The target is a putative pterin-4-alpha-carbinolamine dehydratase from Microbacteriaceae.

Target sequence: MTSTLDSGATSDALEGTAFTHEGDALVAHFDTKDFAGAMRLLNAVADSAESLNHHPDVELGYGRLDLRLTSHEAGGVTDLDLELARHVQAAARELGYA

Starting nanobody, numbered sequentially along the chain: QVQLVESGGGSAQPGGSLRLSCAVSGSIDDLGIPGWFRQAPGKQRELVARILTVLGTANYADSVKGRFTISRDNGWNTVYLQSNSLKPEDSAVYYCNVLATDRGRARLGDYWGQGTQVTVSS

Computed backbone of the complex, before any changes:
Amino acid sequence: MTSTLDSGATSDALEGTAFTHEGDALVAHFDTKDFAGAMRLLNAVADSAESLNHHPDVELGYGRLDLRLTSHEAGGVTDLDLELARHVQAAARELGYA
Amino acid sequence: QVQLVESGGGSAQPGGSLRLSCAVSGSIDDLGIPGWFRQAPGKQRELVARILTVLGTANYADSVKGRFTISRDNGWNTVYLQSNSLKPEDSAVYYCNVLATDRGRARLGDYWGQGTQVTVSS
Repeated sequence: MTSTLDSGATSDALEGTAFTHEGDALVAHFDTKDFAGAMRLLNAVADSAESLNHHPDVELGYGRLDLRLTSHEAGGVTDLDLELARHVQAAARELGYA
Repeated sequence: QVQLVESGGGSAQPGGSLRLSCAVSGSIDDLGIPGWFRQAPGKQRELVARILTVLGTANYADSVKGRFTISRDNGWNTVYLQSNSLKPEDSAVYYCNVLATDRGRARLGDYWGQGTQVTVSS
């Protein structure tokens, strides 16, 4: 368990990504054109989450994927949230959604 | 193809030290997360330490905090685990691991070394 990070500590890491630091979480919205695209991105996110053993809150809809990353046990954003965000952003870029 | 080769294992007395090295070959992008895992006989493989990439922080299992230190060189060519104040409970096969994307892929994959035995006498 690491210390929580405030938005000043995360801003450089989030620059150029779809993520913003809002309160105790990192949040992102991805447009994916259709539901199949949302599912492809979600599956890539899930692979990263399982490998890191750190999981997001997810809202899936037609042509969209919304993510909220937080460390519930810490009560805010930690280095693992940033790590997951980095991998999610890379997956979105590779799939053409970022 | 990414390949990992561990070295530096061996025998130690309680309270002793060993430095494990993992030589990394092949291409790892800047998303690669190096780590060390271990597996003792009859137990599941467990995380020992890893270096996260965004802030460069090291995460350790509670059982090794304050005794083990993970580090890497700037080029990702070698990952180290400095294992101090060794206990018989640290006896295990230690595996180097990298979570990385292969070039042009969207997903993390696990890359593993063959393992190096660490034995701490009781």

All structures and binding effects described here are computed, not measured.

In round 1, under Leu31Ile/Thr53Ser/Val54Leu, the interface is predicted to become much weaker. In the starting binder, CDR1 Leu31 rests against target Arg86 and His87. In CDR2, Thr53 hydrogen-bonds to target Glu83 and Arg86, and Val54 fits against target Leu82, Glu83 and Arg86. The variant has no reliable pose, so these conservative substitutions may disturb a close fit. The starting design remains the parent sequence.

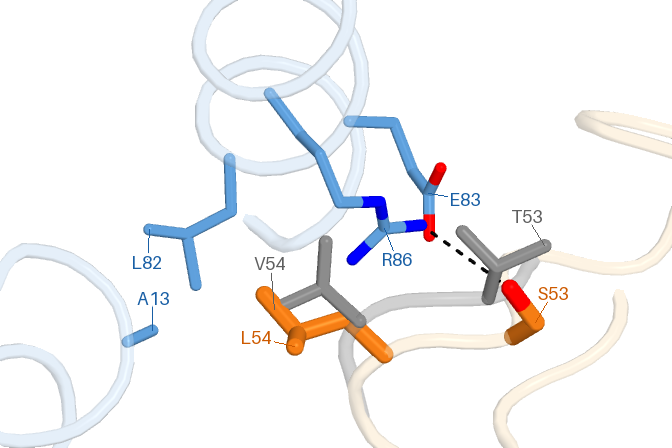
Val54Leu and Thr53Ser near target Leu82, Glu83 and Arg86, with old side chains gray, new ones orange and target residues blue. These views use one predicted model apiece and draw its polar contacts as dashes; the description keeps to bonds found in a majority of the models.

In round 2, introducing Val54Tyr/Arg105Lys/Leu108Gln sharply lowers predicted affinity, and no dependable complex emerges. Tyrosine is far bulkier than the valine it replaces, while glutamine puts a polar amide where CDR3 Leu108 lies against target Ser48 and His87. Either could be costly, whereas binder Arg105 only grazes target Glu94.

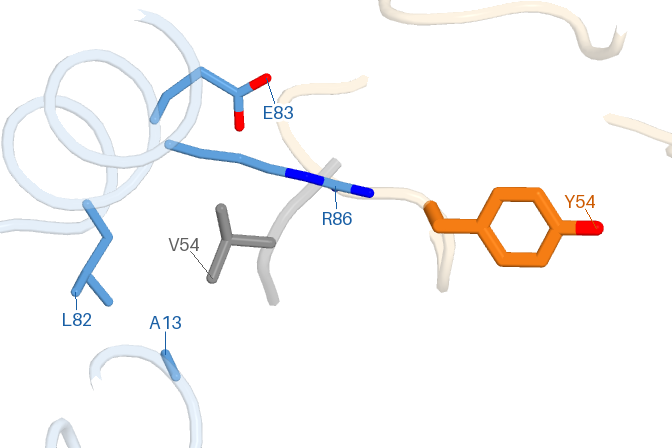
Val54Tyr, overlaid on the parent pose, near target Leu82, Glu83 and Arg86.

In round 3, the Leu99Gln variant is predicted to bind far more weakly than the parent sequence. CDR3 Leu99 sits against target Ser51, and replacing it alone leaves the binding mode uncertain. Glutamine is similar in size but polar, which suggests that this contact, or the loop shape supporting it, needs a nonpolar side chain.

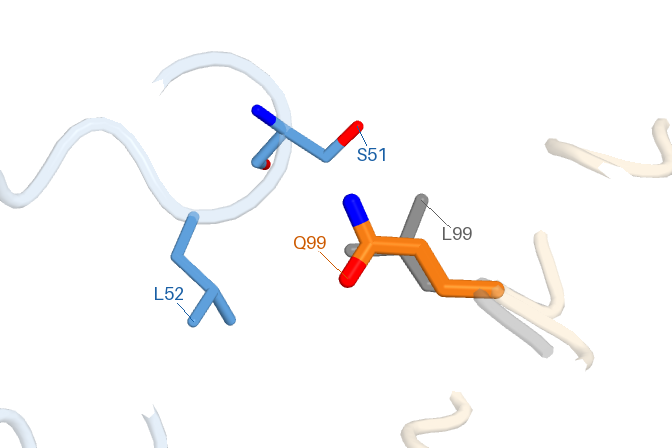
Leu99Gln, overlaid on the parent pose, near target Ser51 and Leu52.

In round 4, the Val54Leu/Leu99Val/Ala106Gly variant's predicted affinity falls steeply, with no well-defined pose. Valine at binder position 99 may be too short to reach target Ser51. CDR3 Ala106 contacts target Glu94 through packing and a backbone hydrogen bond, and glycine removes its methyl group and adds flexibility. Neither effect can be separated from that of Val54Leu.

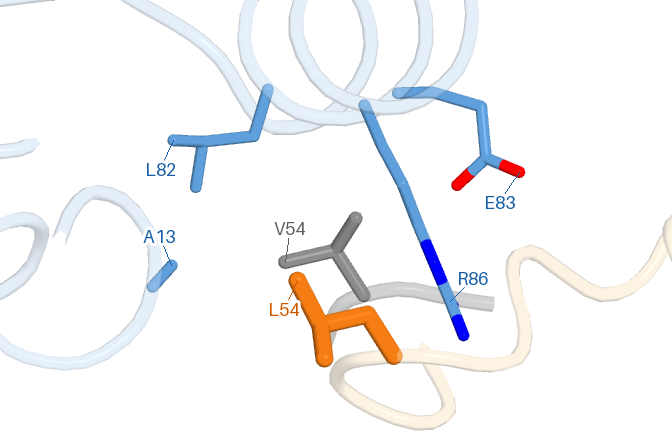
Val54Leu, overlaid on the parent pose, near target Ala13, Leu82, Glu83 and Arg86.

In round 5, the Leu52Glu/Leu99Asp variant's modelled interaction is greatly weakened, and its placement is unresolved. The binder's CDR2 Leu52 lies across target Asp79, Leu80 and Glu83. Glutamate there would trade nonpolar packing for likely repulsion from two acids, while aspartate puts another charge at the sensitive binder position 99.

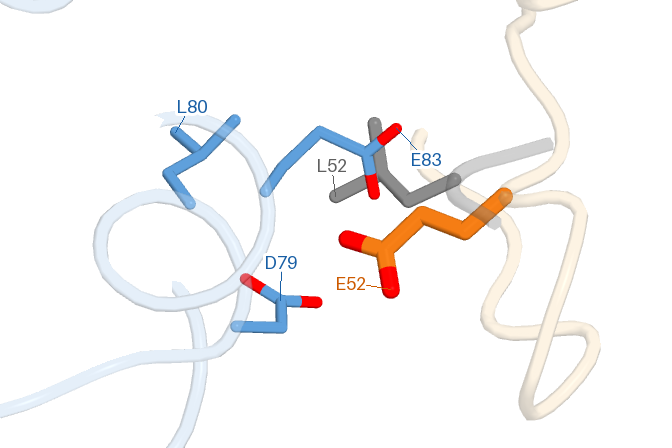
Leu52Glu, overlaid on the parent pose, near target Asp79, Leu80 and Glu83.

In round 6, under Leu31Tyr/Leu55Val/Leu108Thr, the predicted interface becomes much weaker and no convincing pose remains. CDR2 Leu55 makes hydrophobic contacts with target Leu5 and Leu82, which the shorter valine may not reach. Two other packing leucines in the binder change at once, one to a bulky aromatic and one to a small polar residue, so the cause is unassigned.

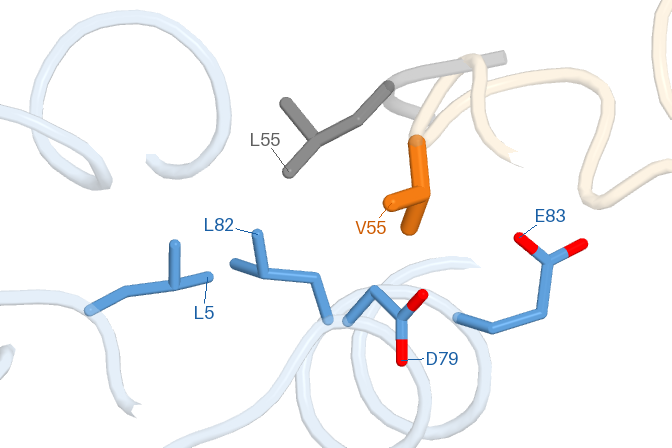
Leu55Val, overlaid on the parent pose, near target Leu5 and Leu82.

In round 7, introducing Leu55Val/Arg107Lys strongly lowers predicted affinity. CDR3 Arg107 runs along target Ala44 and Asp47 and forms a salt bridge with the latter. Lysine retains the charge, yet the variant cannot be placed reliably. Loss of the flat guanidinium group, the shorter side chain at binder position 55, or both may be responsible.

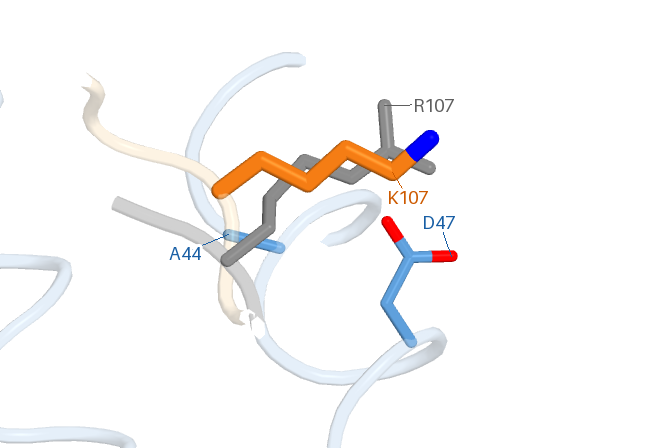
Arg107Lys near target Ala44 and Asp47.

In round 8, the Arg105Ser variant is predicted to bind more strongly than the parent sequence. This CDR3 position only brushes target Glu94 with either side chain, so the contacts do not explain the gain. The arginine's charge appears dispensable despite the nearby acid. This variant becomes the parent sequence.

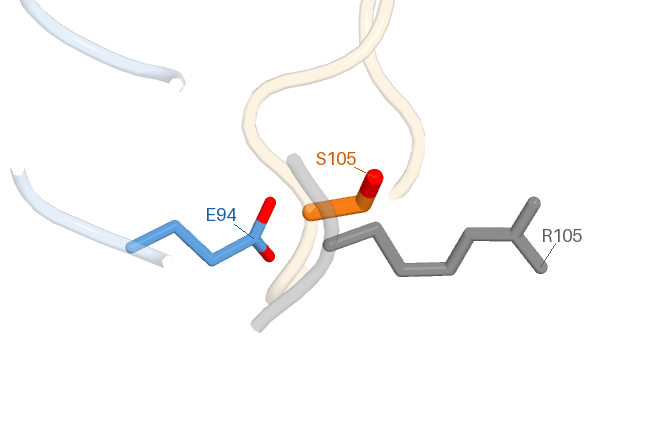
Arg105Ser near target Glu94.

In round 9, the Thr53Trp/Thr57Ser variant's predicted affinity drops sharply, and its pose is uncertain. Tryptophan removes the hydroxyl of binder Thr53, which lies by target Glu83 and Arg86, and probably crowds that site. CDR2 Thr57 hydrogen-bonds to target Asp79, a role serine could in principle keep, making tryptophan the likelier cause.

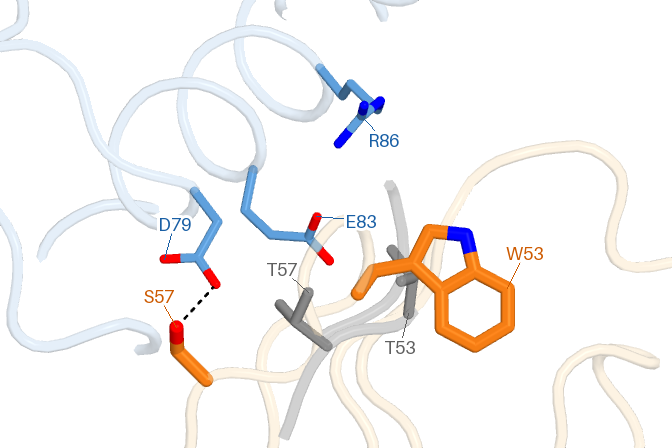
Thr53Trp and Thr57Ser near target Asp79, Glu83 and Arg86.

In round 10, the Val54Leu/Arg107Gly variant's modelled interaction is severely weakened, with no settled binding mode. Glycine can neither pair with target Asp47 nor cover target Ala44 as the arginine does. Leucine at binder position 54 again accompanies a large loss, although always alongside other substitutions.

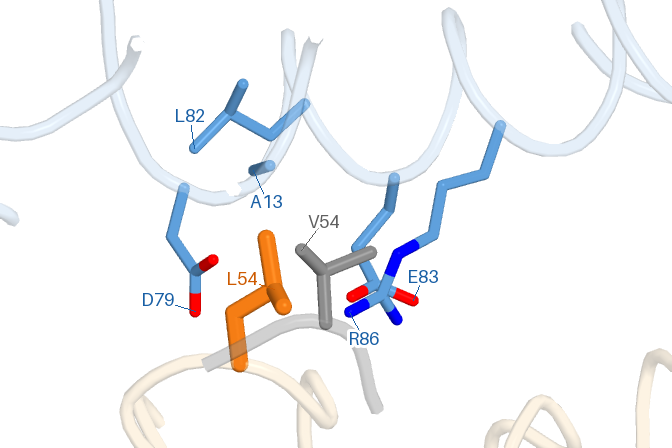
Val54Leu near target Leu82, Glu83 and Arg86.

In round 11, under Ala106Pro/Arg107His/Asp110His, the interface is predicted to become much stronger. Binder Pro106 gives up the backbone hydrogen bond to target Glu94 but extends its packing from target Ala91 and Glu94 to Ala44 and Leu95. Its rigid, nonpolar ring plausibly suits this largely hydrophobic patch between helices.

Binder His107 replaces the salt bridge to target Asp47 with a hydrogen bond and lies against target Asn43, Ala44 and Asp47. Binder His110 settles onto target Ser51, which the aspartate only skims. In CDR1, packing against target His87 passes from Leu31 to Ile33. Broader CDR3 contact probably explains the gain, though no substitution is isolated. All three enter the parent sequence.

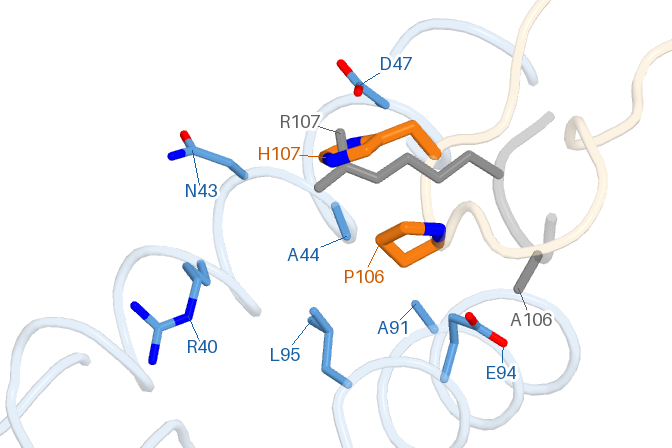
Ala106Pro and Arg107His near target Asn43, Ala44, Asp47, Ala91, Glu94 and Leu95.

In round 12, introducing Thr53Ser/Asp102Glu lowers predicted affinity. Binder Ser53 keeps the hydrogen bonds to target Glu83 but loses threonine's packing against it and the bond to target Arg86. Binder Ile33 also slips off target His87. CDR3 position 102 has no persistent target contact with either acid, so any effect there is probably indirect.

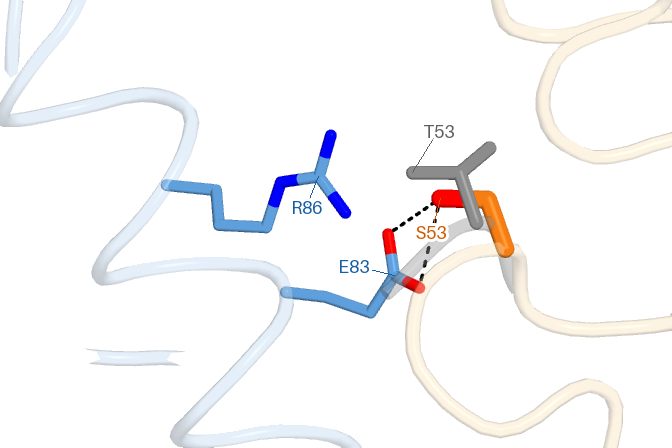
Thr53Ser near target Glu83 and Arg86.

In round 13, the Ile33Val/Thr53Ser/Asp102Glu variant is predicted to bind more weakly than the parent sequence. The shorter binder Val33 still meets target Glu83 but misses His87, and binder His107 loses contact with target Asn43. Binder Ser53 retains the hydrogen bond to target Arg86 here, so loss of that bond cannot explain both this decline and the previous one.

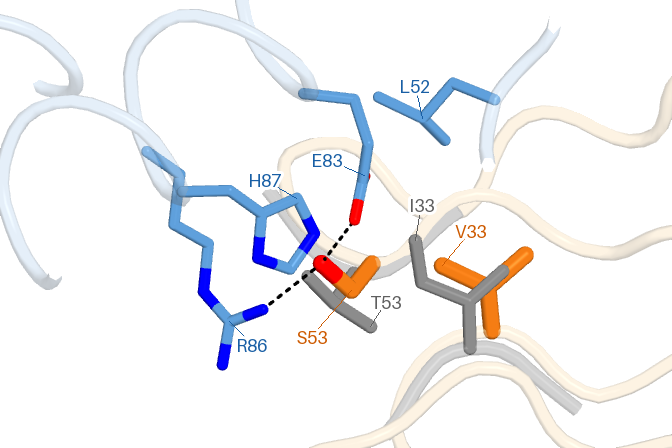
Thr53Ser and Ile33Val near target Glu83, Arg86 and His87.

In round 14, the Leu52Asn/Gly104Asn/His110Thr variant's predicted affinity decreases greatly, and no reliable complex is obtained. Asparagine at binder position 52 is uncharged but offers little nonpolar surface to target Leu80. The variant also removes the histidine ring from target Ser51 and may constrain CDR3 at Gly104, which lies at the edge of target Glu94.

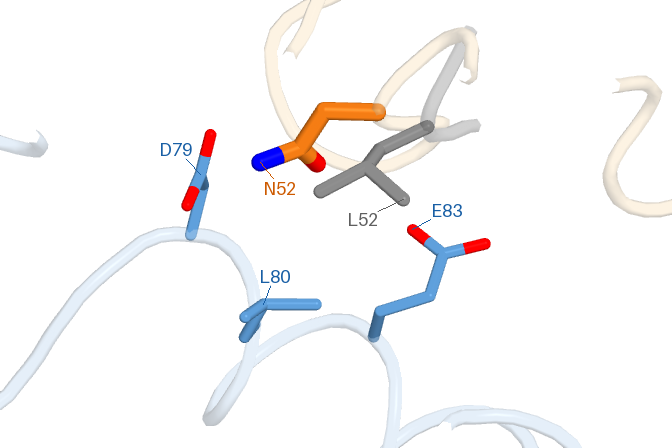
Leu52Asn, overlaid on the parent pose, near target Asp79, Leu80 and Glu83.

In round 15, the Leu52Gln/Leu99Phe/Gly104Ala variant's modelled interaction is greatly weakened, leaving its pose undefined. Binder position 52 again turns polar, and position 104 again loses glycine. In the parent sequence, Leu99 contacts both Ser51 and Leu52 of the target, where phenylalanine would preserve hydrophobicity but may be too large.

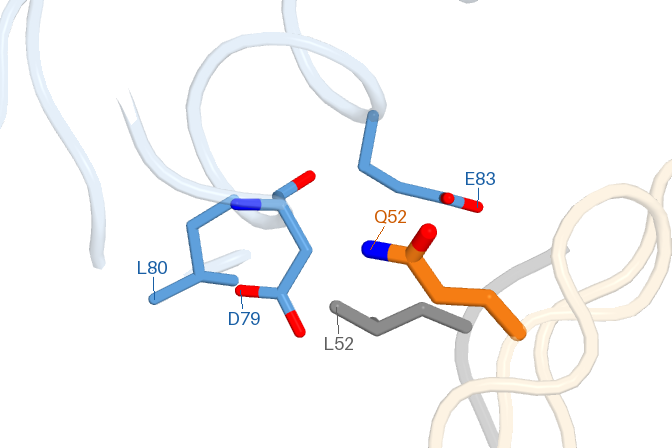
Leu52Gln, overlaid on the parent pose, near target Asp79, Leu80 and Glu83.

In round 16, under Gly104Arg/Pro106Thr, the predicted interface becomes much weaker. Binder Thr106 keeps only target Glu94, losing Ala44, Ala91 and Leu95, and binder Arg104 finds no lasting partner. Binder His110 gains a hydrogen bond to the backbone of target Ser51, while binder Ile33 leaves target His87. The lost packing supports a role for the proline, although replacing the glycine may contribute.

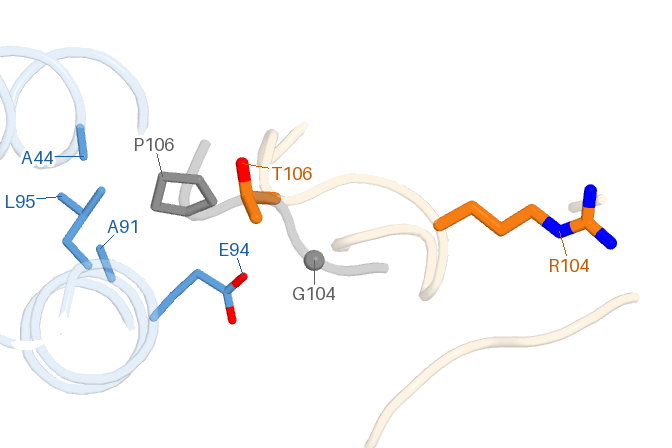
Pro106Thr and Gly104Arg near target Ala44, Ala91, Glu94 and Leu95.

In round 17, introducing Gly32Ser/Thr53Ser raises predicted affinity. CDR1 position 32 has no stable target contact before or after. Binder Ser53 keeps its hydrogen bonds to target Glu83 but loses the packing there and the bond to target Arg86. The contacts therefore do not account for the gain. Since Thr53Ser otherwise accompanies losses, Ser32 may help by shaping CDR1, but it is not tested alone. Both substitutions enter the parent sequence.

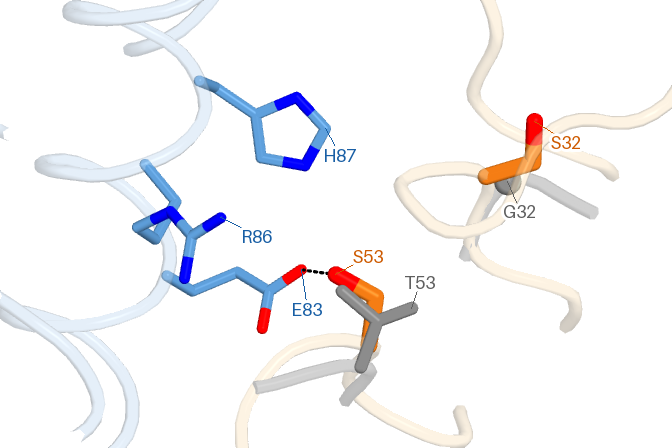
Thr53Ser and Gly32Ser near target Glu83, Arg86 and His87.

In round 18, the Arg50Tyr/Ser53Ala/Leu108Phe variant is predicted to bind more weakly than the parent sequence. CDR2 Tyr50 loses arginine's hydrogen bond to the backbone of target Leu52, and binder Ala53 retains only the backbone bond to target Glu83. Binder Phe108 contacts target His87 and Ala90, giving up target Ser48 and Ser51, including a backbone hydrogen bond to the latter.

Binder Leu31, Leu55 and Leu99 gain contacts with target Arg86, Leu5 and His87, respectively, while binder Ile33 loses target His87. The rearranged packing apparently does not offset the missing hydrogen bonds.

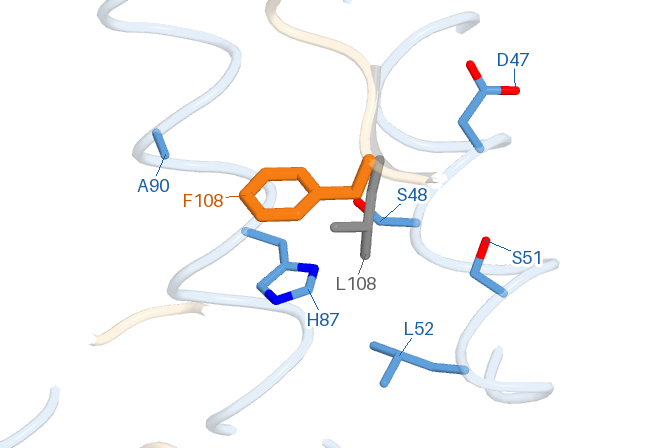
Leu108Phe near target Ser48, Ser51, His87 and Ala90.

In round 19, the Leu52Ala/Gly104Tyr/Ser105Gly variant's predicted affinity falls steeply, with no trustworthy pose. Alanine at binder position 52 is nonpolar but probably too small to span target Asp79, Leu80 and Glu83. The two CDR3 substitutions, at positions that only skim target Glu94, may also reshape that loop.

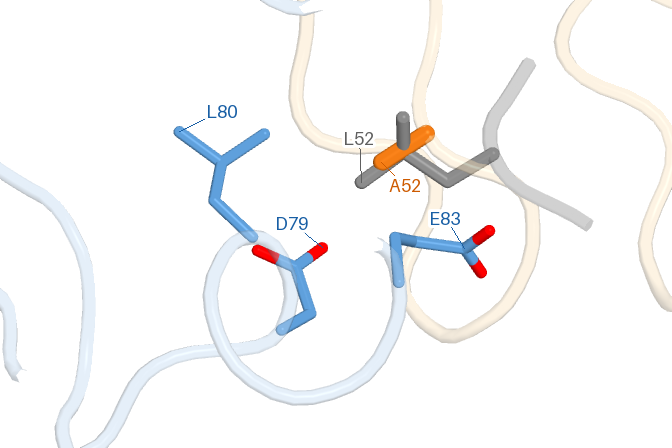
Leu52Ala near target Asp79, Leu80 and Glu83.

The best design is the round 17 variant, carrying Gly32Ser/Thr53Ser/Arg105Ser/Ala106Pro/Arg107His/Asp110His. It has a confidently modelled interface and is predicted to bind far more strongly than the starting nanobody.

Final sequence: QVQLVESGGGSAQPGGSLRLSCAVSGSIDDLSIPGWFRQAPGKQRELVARILSVLGTANYADSVKGRFTISRDNGWNTVYLQSNSLKPEDSAVYYCNVLATDRGSPHLGHYWGQGTQVTVSS

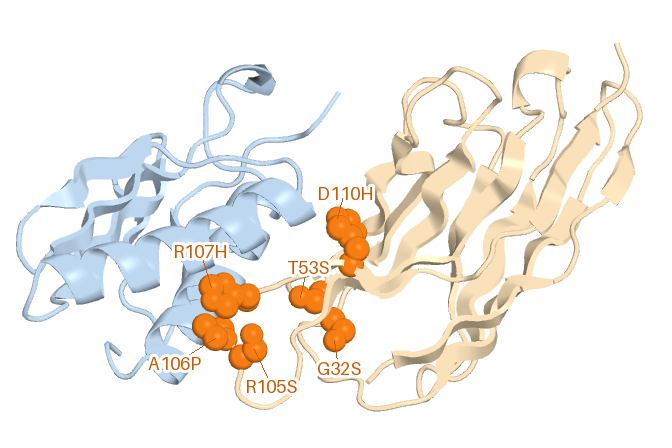
The final complex, with the target pale blue, the binder pale orange and side chains that differ from the start as orange spheres.

The predictions favor a binder that covers this helical surface with closely fitted aliphatic side chains and a few hydrogen bonds. Around target Asp79 to His87, they favor binder Leu52, Val54, Leu55 and Ile33 for packing, and a small hydroxyl side chain at position 53 for target Glu83. Binder Thr57 and Asn59 supply hydrogen bonds to target Asp79, Arg50 to the backbone of target Leu52, and the Leu31 backbone to target His87.

In CDR3, they favor leucines at 99 and 108 around target Ser51, proline at 106 against target Ala44, Ala91 and Leu95, and histidine at 107 beside target Asp47, where a salt bridge appears unnecessary. Serine is preferred to arginine at binder position 105.

The clearest substitution to avoid is a polar residue at binder position 99. The predictions also disfavor polar or very small residues at 52, added bulk at 53 and 54, shortening Leu55, and replacing Gly104 or Leu108, although these conclusions rest on combined substitutions.